# Reading a nanobody's interface with a Hymenobacter sulfurtransferase

The starting design is a nanobody lying across the strands and adjoining loops of its target, a rhodanese-related sulfurtransferase from Hymenobacter. Every structure and binding effect described here is computed, and none has been measured.

Target sequence: MEILAWLQAWYVARCDGEWEFREGIKLLSVSNPGWSVEINVSDTPLEDARIPLTQFHQSATDWYGYFLEDALFVGSGDPAKLEIILQVFRSLIEDSLPVASSATGS

Starting nanobody: QVQLVQSGGGLVQAGGSLRLSCAASVRLSTIYEMGWYRQAPGKQRELVADIIAGRFTVYADSGKGRFTISRDNAKNTVYLQMNRLKPEDTAVYYCHAKTMSPEDTEAWGQGTQVTVSS

A model of the two together, with the target as the first chain:
């Protein structure tokens, strides 16, 4: 599944009349330049997970990173890294799914 | 409106070190990105180092391995430690900050001259 379609389906699955009021997904540009992504993972298997800062920095134009704490996934990267950041998030979500239910996940 | 007050800078010999400071008028927790740019005469302003979301650090290639950006939340201050300075580092250095405000609250410091002599 294409990453944007996956993110939209994931977002729809999170909406329960309460979660979406707590700033579910934020996408921002940063000035150096690049992207920043914040995704609320409360009420998911990742809610209590912690991922320390993970950063890849080859150059000022080739970098990205992410971390997870306080029920918030945070990613940032150069202008070409938005999809990679979202793929990291998808992998974290898919790895958190119960065994034998991956065929029913979307 | 965020105000940024810079200190540090001056004249130093090649191979020397300087530490630039930038104090913000608000808590650093309200500032989404804060960093340093520089401009030499006749050149465009260029990134030196940036901190995003208080955690991600990005460095320009020209200062990689020699410059370190850091912050002190208690003092609302961001630092640029510059080691092994070269004449090519001679420029006016500007602190920059941007908040998450929808009104695009951006601020620049007043600038500080760094001059590296051989």
């Amino acid at each position: 599944m294409e990453i944007l379609a996956w993110l939209q389906a994931w977002y729809v699955a999170r909406c329960d009349g309460e979660w979406e009021f707590r700033e579910g997904i934020k996408l921002l540009s940063v000035s150096n330049p690049g992207w920043s992504v914040e995704i609320n993972v409360s009420d998911t298997p990742l809610e209590d997970a912690r991922i320390p800062l993970t950063q890849f920095h080859q150059s000022a134009t080739d970098w990205y990173g992410y971390f997870l704490e306080d029920a918030l996934f945070v990613g940032s990267g150069d202008p070409a890294k938005l999809e990679i950041i979202l793929q990291v998030f998808r992998s974290l979500i898919e790895d958190s799914l119960p065994v034998a239910s991956s065929a029913t996940g979307s | 409106q965020v105000q940024l007050v810079q200190s540090g800078g001056g004249l130093v010999q090649a191979g020397g070190s300087l530490r630039l400071s930038c104090a913000a008028s608000v808590r650093l927790s309200t500032i989404y990105e804060m960093g340093w740019y520089r401009q030499a005469p006749g050149k465009q302003r260029e990134l030196v180092a940036d901190i995003i979301a208080g955690r991600f650090t990005v460095y320009a290639d020209s200062g990689k391995g020699r410059f370190t950006i850091s912050r002190d939340n208690a003092k609302n201050t961001v630092y640029l430690q510059m080691n092994r300075l070269k004449p090519e580092d001679t420029a006016v250095y500007y602190c920059h900050a941007k908040t998450m405000s929808p009104e695009d609250t951006e601020a620049w410091g007043q600038g500080t001259q760094v001059t590296v002599s051989s």

Residues are numbered sequentially along each chain, without an antibody numbering scheme. Much of the contact comes from the binder's CDR2, where I52, F56 and V58 rest against the target's strands, R55 forms a salt bridge with target E69, and the backbones of T57 and Y59 hydrogen-bond to target Q55 and H57. In CDR1, Y32 and E33 meet the target around V30, while M100 in CDR3 touches target L28.

Each trial makes one mutation in the current lead, meaning the best binder design so far. A mutation is carried forward only when it improves predicted binding.

## CDR2 and CDR1 across the target's face

Trial 1. Is the Y59E variant, altered in CDR2, better, worse or the same as the starting design at binding the target?

Prediction: About the same. Tyrosine and glutamate both hydrogen-bond to target H57 through their backbone, which probably explains why such different side chains fare alike.

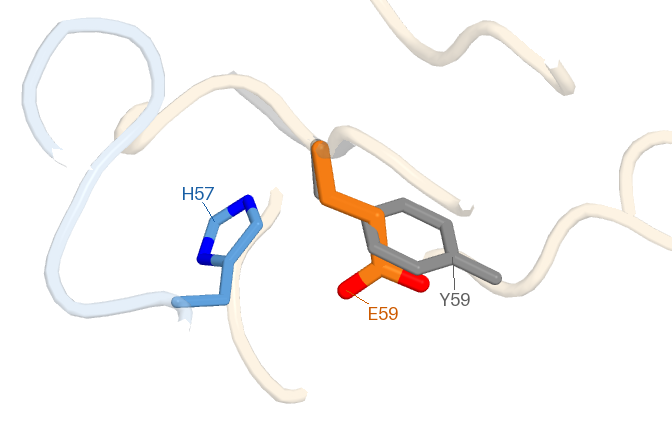
Y59E beside target H57, with the old side chain in gray, the new one in orange and target residues in blue. Here and below, any dashes link polar atoms that lie close in one sampled model; the text follows the consensus of the predictions, so the two can differ.

Trial 2. Does R55Y, also in CDR2, favor binding or disfavor it?

Prediction: It disfavors binding. Tyrosine still leans on target F67, but a neutral ring cannot replace arginine's salt bridge to target E69. That is a likely cost, although binder Y32 also loses its hold on target S36.

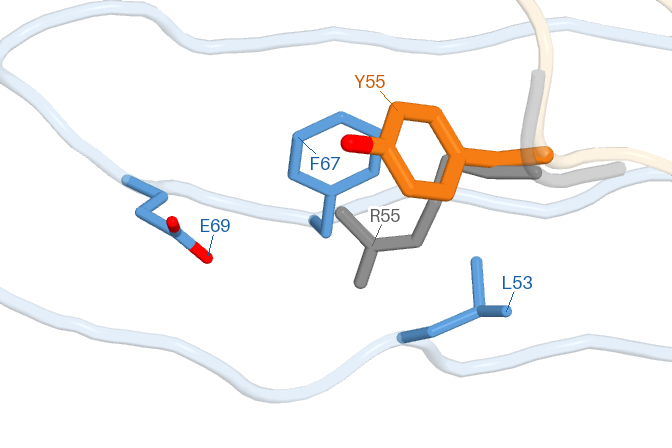
R55Y with target L53, F67 and E69.

Trial 3. Would E33Y in CDR1 be a step backward for this binder?

Prediction: Yes, binding worsens. Glutamate hydrogen-bonds to both the backbone and the side chain of target S31. Tyrosine keeps the backbone bond and reaches target N32, but gives up the side-chain bond. Binder L47, D50 and I52 also lose some packing, suggesting that the ring disturbs its neighbors.

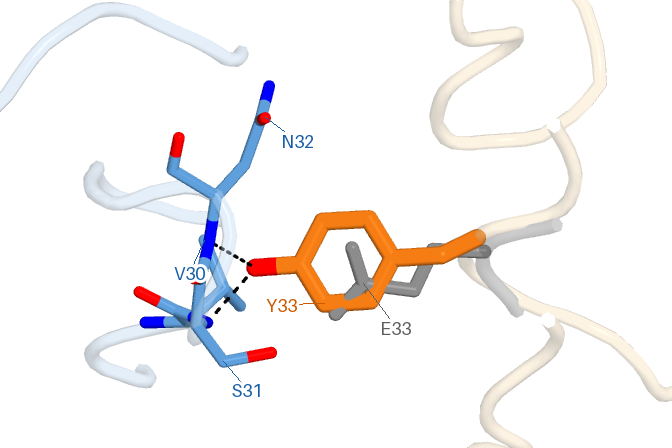
E33Y beside target V30, S31 and N32.

Trial 4. Is binding preserved, improved or reduced following I52F in CDR2?

Prediction: Greatly reduced. Phenylalanine retains isoleucine's contacts with target V30 and W63 and adds S76, while binder K64 loses its hydrogen bond to the backbone of target Q58. The ring may be too bulky, but these contacts hardly explain so large a drop.

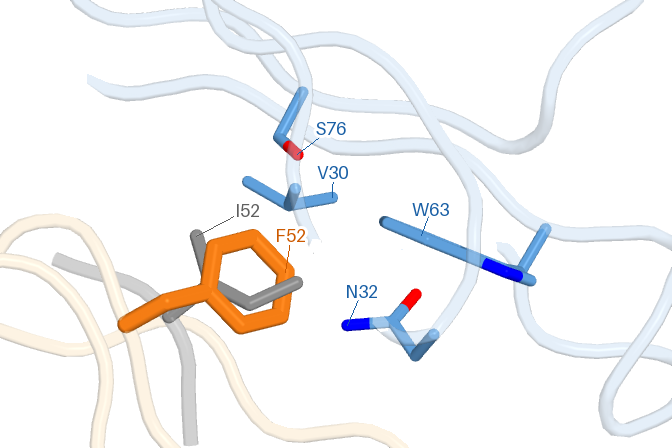
I52F among target V30, N32, W63 and S76.

Trial 5. Does F56I in CDR2 improve binding to the target?

Prediction: Yes. Isoleucine stays against target G65, F67, G75 and S76, letting go of L53, Y66 and V74. Binder I52 now reaches target S76, binder T57 adds a hydrogen bond to target Q55, and binder Y32 trades target S36 for the backbone of S29. Glycines leave a strand's surface exposed, and a smaller side chain may let CDR2 settle onto it more snugly. F56I joins the current lead.

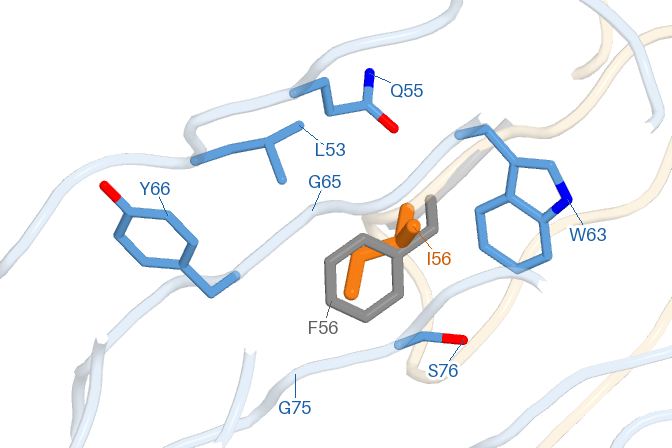
F56I with target residues including L53, G65, Y66, G75 and S76.

## Around target N32 and W63

Trial 6. With V58F in CDR2, is binding better, worse or the same as in the current lead?

Prediction: Worse. In the current lead, valine sits against target N32 and W63. Phenylalanine keeps both and extends to target A60, so added contact alone is evidently insufficient. Its ring has no hydrogen-bond donor to offer the backbone there, which may matter.

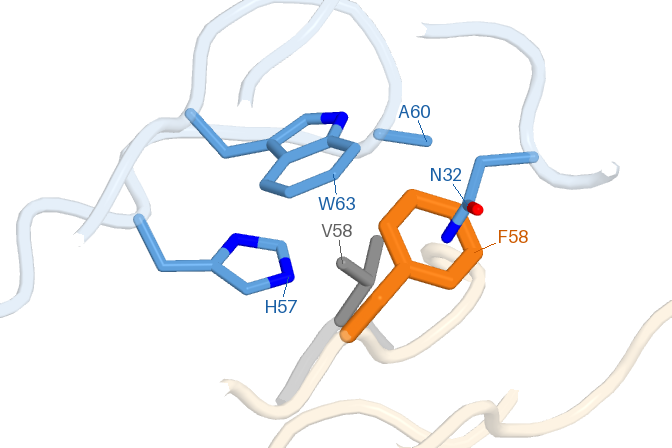
V58F beside target N32, H57, A60 and W63.

Trial 7. Does V58T work for binding or against it?

Prediction: Strongly against it. Threonine is nearly valine's shape, with a hydroxyl replacing a methyl. Yet the nanobody adopts a different pose, and this position goes from touching target N32 and W63 to having no stable partner. A small polar group seems a poor substitute for nonpolar surface here.

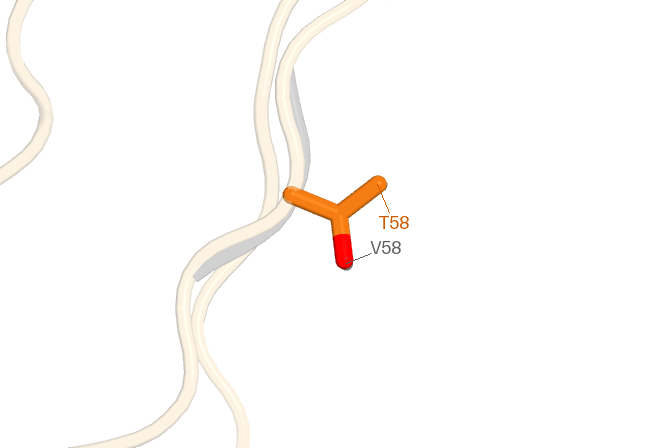
V58T, with the earlier binder superimposed on the variant's pose and no target residue near enough to draw.

Trial 8. Would E33F in CDR1 set the binder back?

Prediction: Yes, a long way. Phenylalanine touches target V30 and S36 but cannot supply glutamate's hydrogen bonds to target S31. Binder Y32 shifts from target L28 and S29 toward S36 and E38, and binder L47 leaves target N32. Losing the polar attachment plausibly unsettles this whole patch.

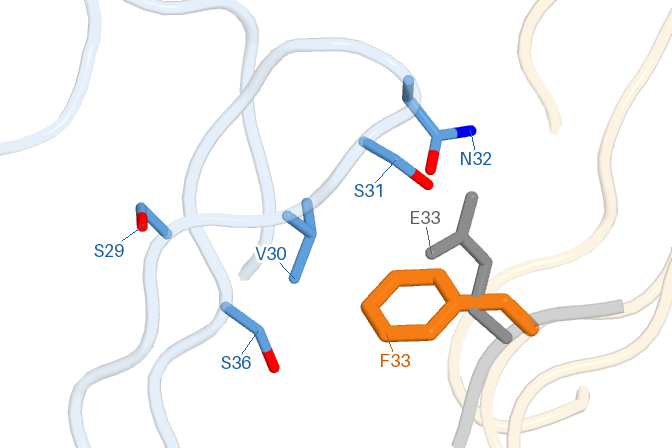
E33F with target S29, V30, S31, N32 and S36.

Trial 9. After T57R in CDR2, is binding preserved, improved or reduced?

Prediction: Sharply reduced. Threonine hydrogen-bonds to target Q55 through both backbone and side chain. With arginine, the nanobody cannot be placed reliably on the target. A long, charged side chain may not fit, but there are no trustworthy new contacts to confirm that.

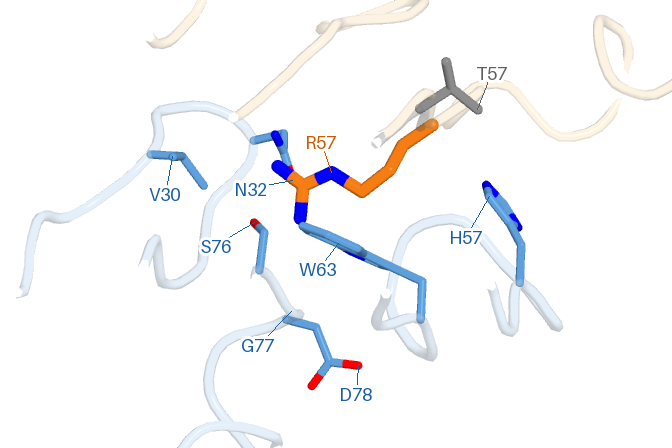
T57R superimposed on the earlier design's pose, near target residues including H57, W63, S76 and D78.

Trial 10. Does V58W in CDR2 strengthen binding?

Prediction: Yes. Tryptophan keeps valine's contacts with target N32 and W63, reaches target A60 and hydrogen-bonds to its backbone. Binder L47 also gains target S31, while binder D61 leaves target S59. Since phenylalanine reaches the same residues without benefit, the indole NH is a plausible part of the advantage. The current lead now carries F56I and V58W.

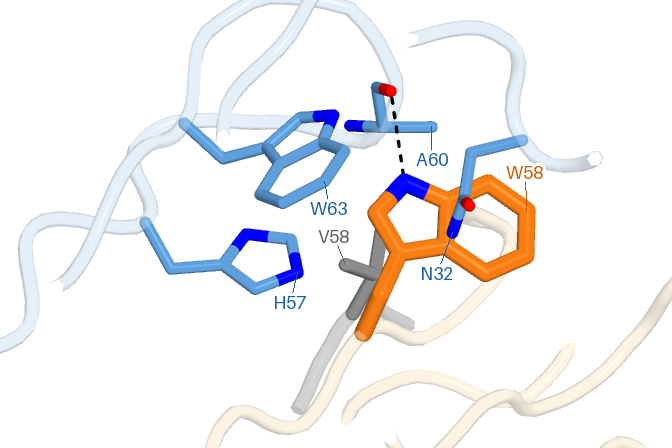
V58W among target N32, H57, A60 and W63.

Trial 11. How does the W58K variant compare with the current lead: better, worse or the same?

Prediction: Far worse. The contacts with target N32, A60 and W63 disappear, and in a changed pose lysine forms a salt bridge with target E69. That charge pair apparently cannot make up for the broad ring and the arrangement it supports.

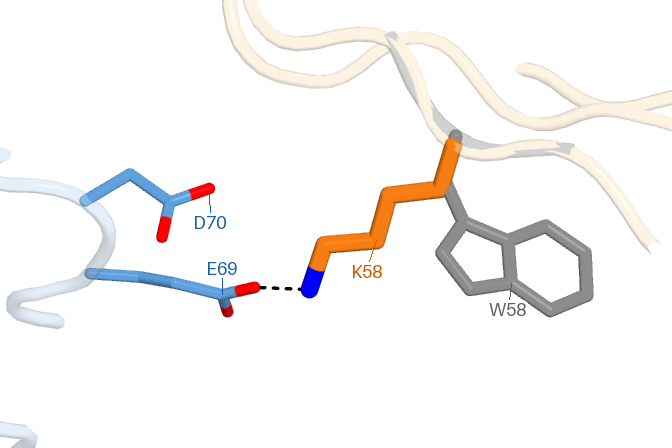
W58K near target E69 and D70, with the earlier binder superimposed on the variant's pose.

Trial 12. Is binding favored or disfavored by W58Y?

Prediction: Strongly disfavored. Tyrosine still lies against target N32, A60 and W63, but the hydrogen bond to the A60 backbone is gone, as is binder L47's contact with target S31. Tyrosine has a donor of its own, though presumably in the wrong place to stand in for the indole NH.

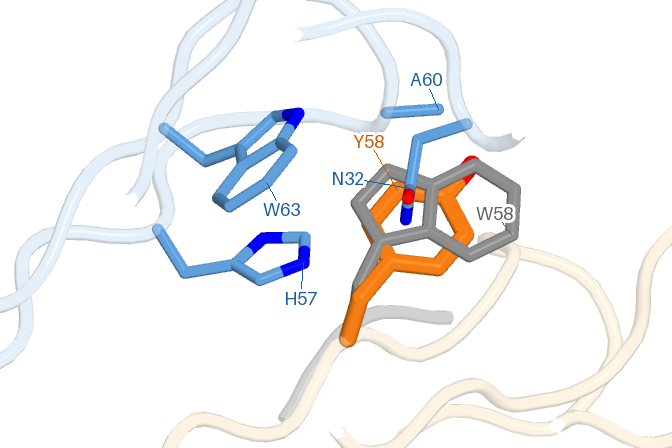
W58Y with target N32, H57, A60 and W63.

## CDR3 and the rest of the binding face

Trial 13. Would M100Y in CDR3 be a step backward?

Prediction: No, a step forward. Methionine touches target K26 and L28 in the current lead. Tyrosine keeps those contacts and also meets target E38, with a hydrogen bond. Its ring seems to preserve the nonpolar packing while carrying a hydroxyl out to the carboxylate. The gain comes despite binder R55 now lying near target R50, another positive charge. M100Y is carried forward with F56I and V58W.

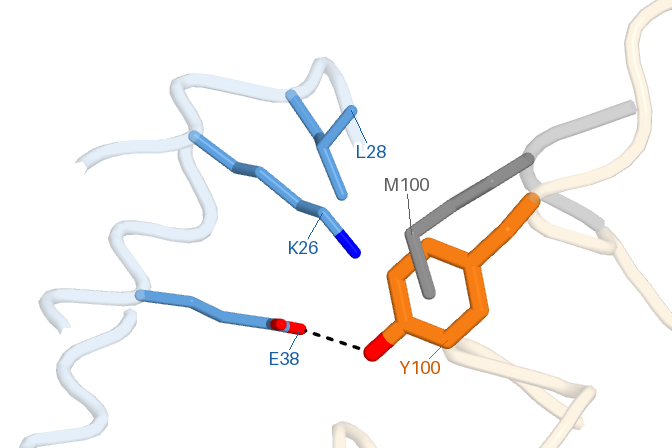
M100Y beside target K26, L28 and E38.

Trial 14. Does E33I in CDR1 leave binding preserved, improved or reduced?

Prediction: Reduced. Isoleucine retains only the contact with target V30, losing glutamate's packing and hydrogen bonds at target S31. Binder Y32, L47 and I52 lose contacts too. As with phenylalanine, nonpolar surface seems unable to replace a partner for the serine.

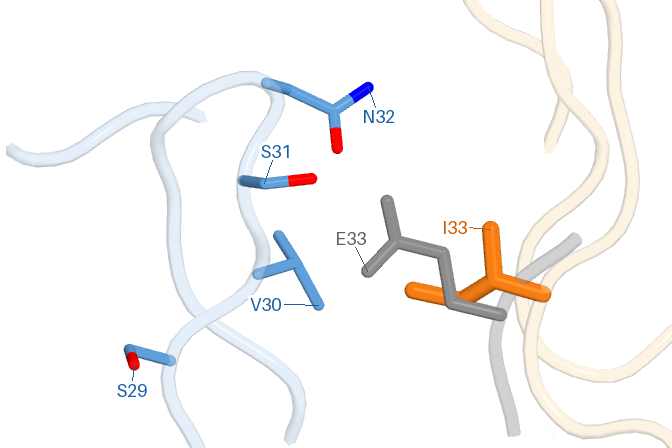
E33I with target S29, V30, S31 and N32.

Trial 15. Does Y59F in CDR2 improve binding?

Prediction: No, it is roughly neutral. Removing the hydroxyl leaves the binder's backbone hydrogen bond to target H57 intact. Together with Y59E, this suggests that the side chain contributes little. The current lead keeps Y59.

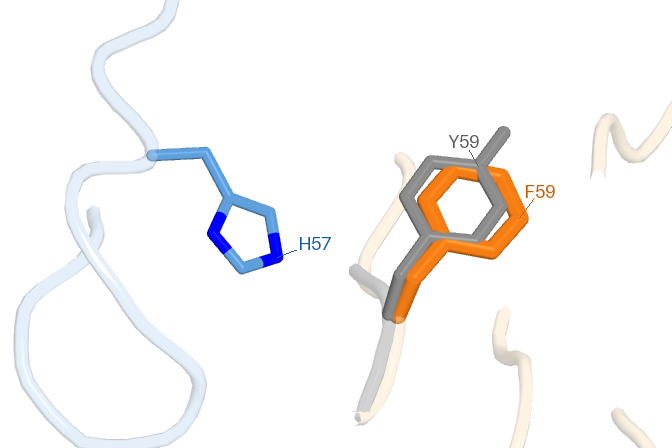
Y59F beside target H57.

Trial 16. Is the I56P variant, altered in CDR2, a better binder than the current lead, a worse one or its equal?

Prediction: A far worse one. Isoleucine covers target G65, F67, G75 and S76, whereas the proline variant has no dependable placement on the target. Proline restricts the backbone and removes its NH, so it may distort the stretch that bonds to target Q55 and H57.

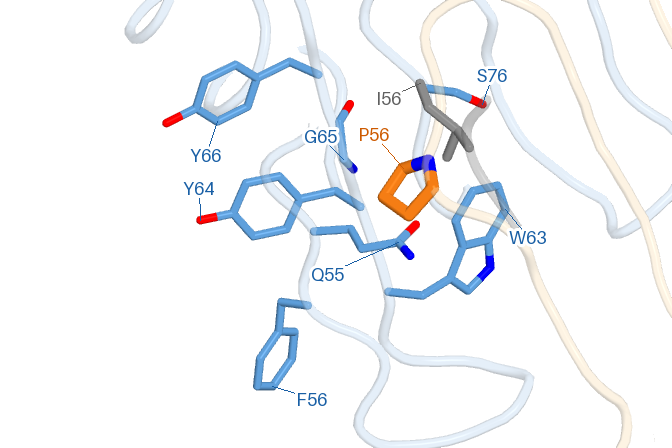
I56P superimposed on the earlier design's pose, near target residues including Q55, W63, G65 and S76.

Trial 17. Does W58H in CDR2 help binding or hinder it?

Prediction: It hinders binding. Histidine keeps the contacts with target N32, A60 and W63, preserves the bond to the A60 backbone and adds one to W63. Binder K64 and K98 gain hydrogen bonds as well, although binder L47 leaves target S31. Hydrogen bonding therefore seems insufficient without tryptophan's larger nonpolar surface.

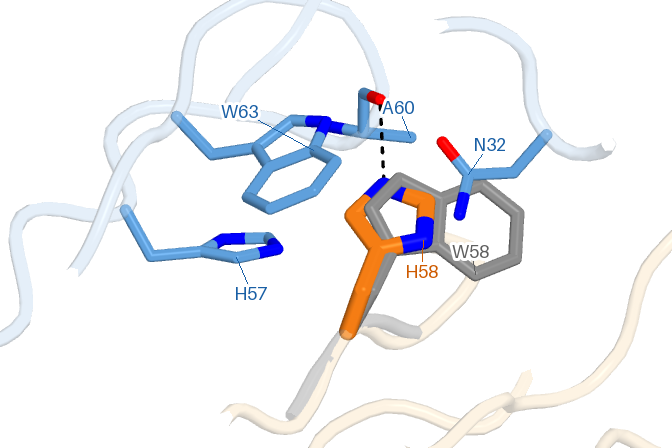
W58H among target N32, H57, A60 and W63.

Trial 18. Would the binder lose ground with Y100V in CDR3?

Prediction: Yes, binding worsens. Valine touches only target L28, giving up K26 and the hydrogen-bonded contact with E38. A new bond from binder K98 to the backbone of target S29 does not compensate. This position appears to need reach.

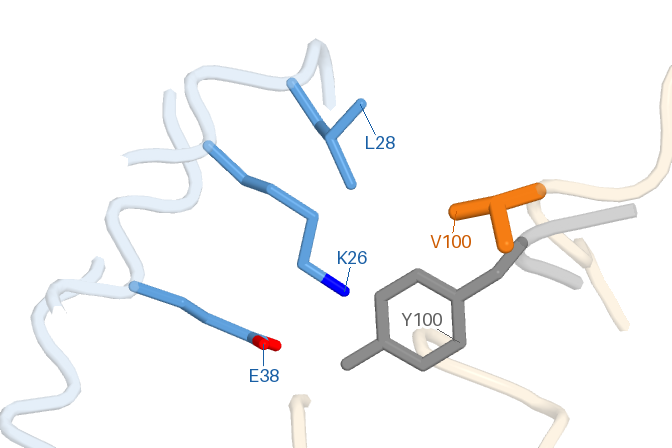
Y100V with target K26, L28 and E38.

Trial 19. Is binding preserved, improved or reduced following E33Q in CDR1?

Prediction: Preserved. Glutamine no longer packs against target S31, but still hydrogen-bonds to its backbone and side chain, touches target V30 and adds a bond to target N32. Several neighboring contacts shift as well. Bonding to the serine thus seems more important than negative charge. The current lead keeps E33.

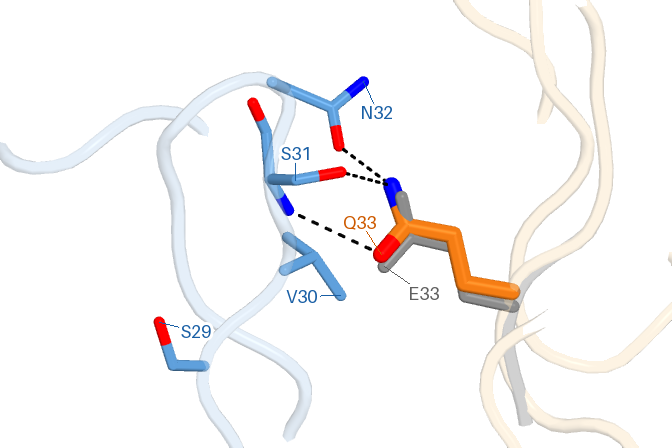
E33Q beside target S29, V30, S31 and N32.

## The interface as a whole

The best design overall carries F56I, V58W and M100Y. It is predicted to bind far better than the starting nanobody, and its interface is modelled with confidence.

Its sequence: QVQLVQSGGGLVQAGGSLRLSCAASVRLSTIYEMGWYRQAPGKQRELVADIIAGRITWYADSGKGRFTISRDNAKNTVYLQMNRLKPEDTAVYYCHAKTYSPEDTEAWGQGTQVTVSS

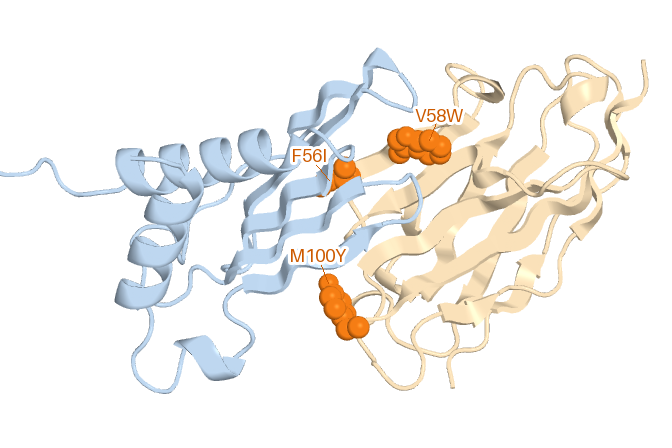
The whole final complex, with the target in pale blue, the binder in pale orange and the side chains from F56I, V58W and M100Y as orange spheres.

What, then, does this target want from a binder? The predictions favor an interface centered on CDR2, with side chains sized to each spot. Binder position 56 does best with a compact isoleucine over target G65 and G75, and position 52 likewise prefers isoleucine to phenylalanine. Position 58 favors tryptophan, which combines a broad ring against target N32 and W63 with a donor for the backbone of target A60. Binder R55 and T57 are worth keeping as partners for target E69 and Q55, while position 59, which bonds through its backbone, tolerates both replacements tried.

Outside CDR2, the predictions favor glutamate or glutamine at binder position 33 to hydrogen-bond with target S31, and tyrosine at position 100 to span target K26, L28 and E38. They argue against aromatic or purely nonpolar side chains at binder position 33, proline at 56, arginine at 57, smaller or charged substitutes for tryptophan at 58, and a short side chain at 100. Extra contacts alone do not ensure better predicted binding, which seems to depend on matching both the shape and the hydrogen-bonding groups of each patch.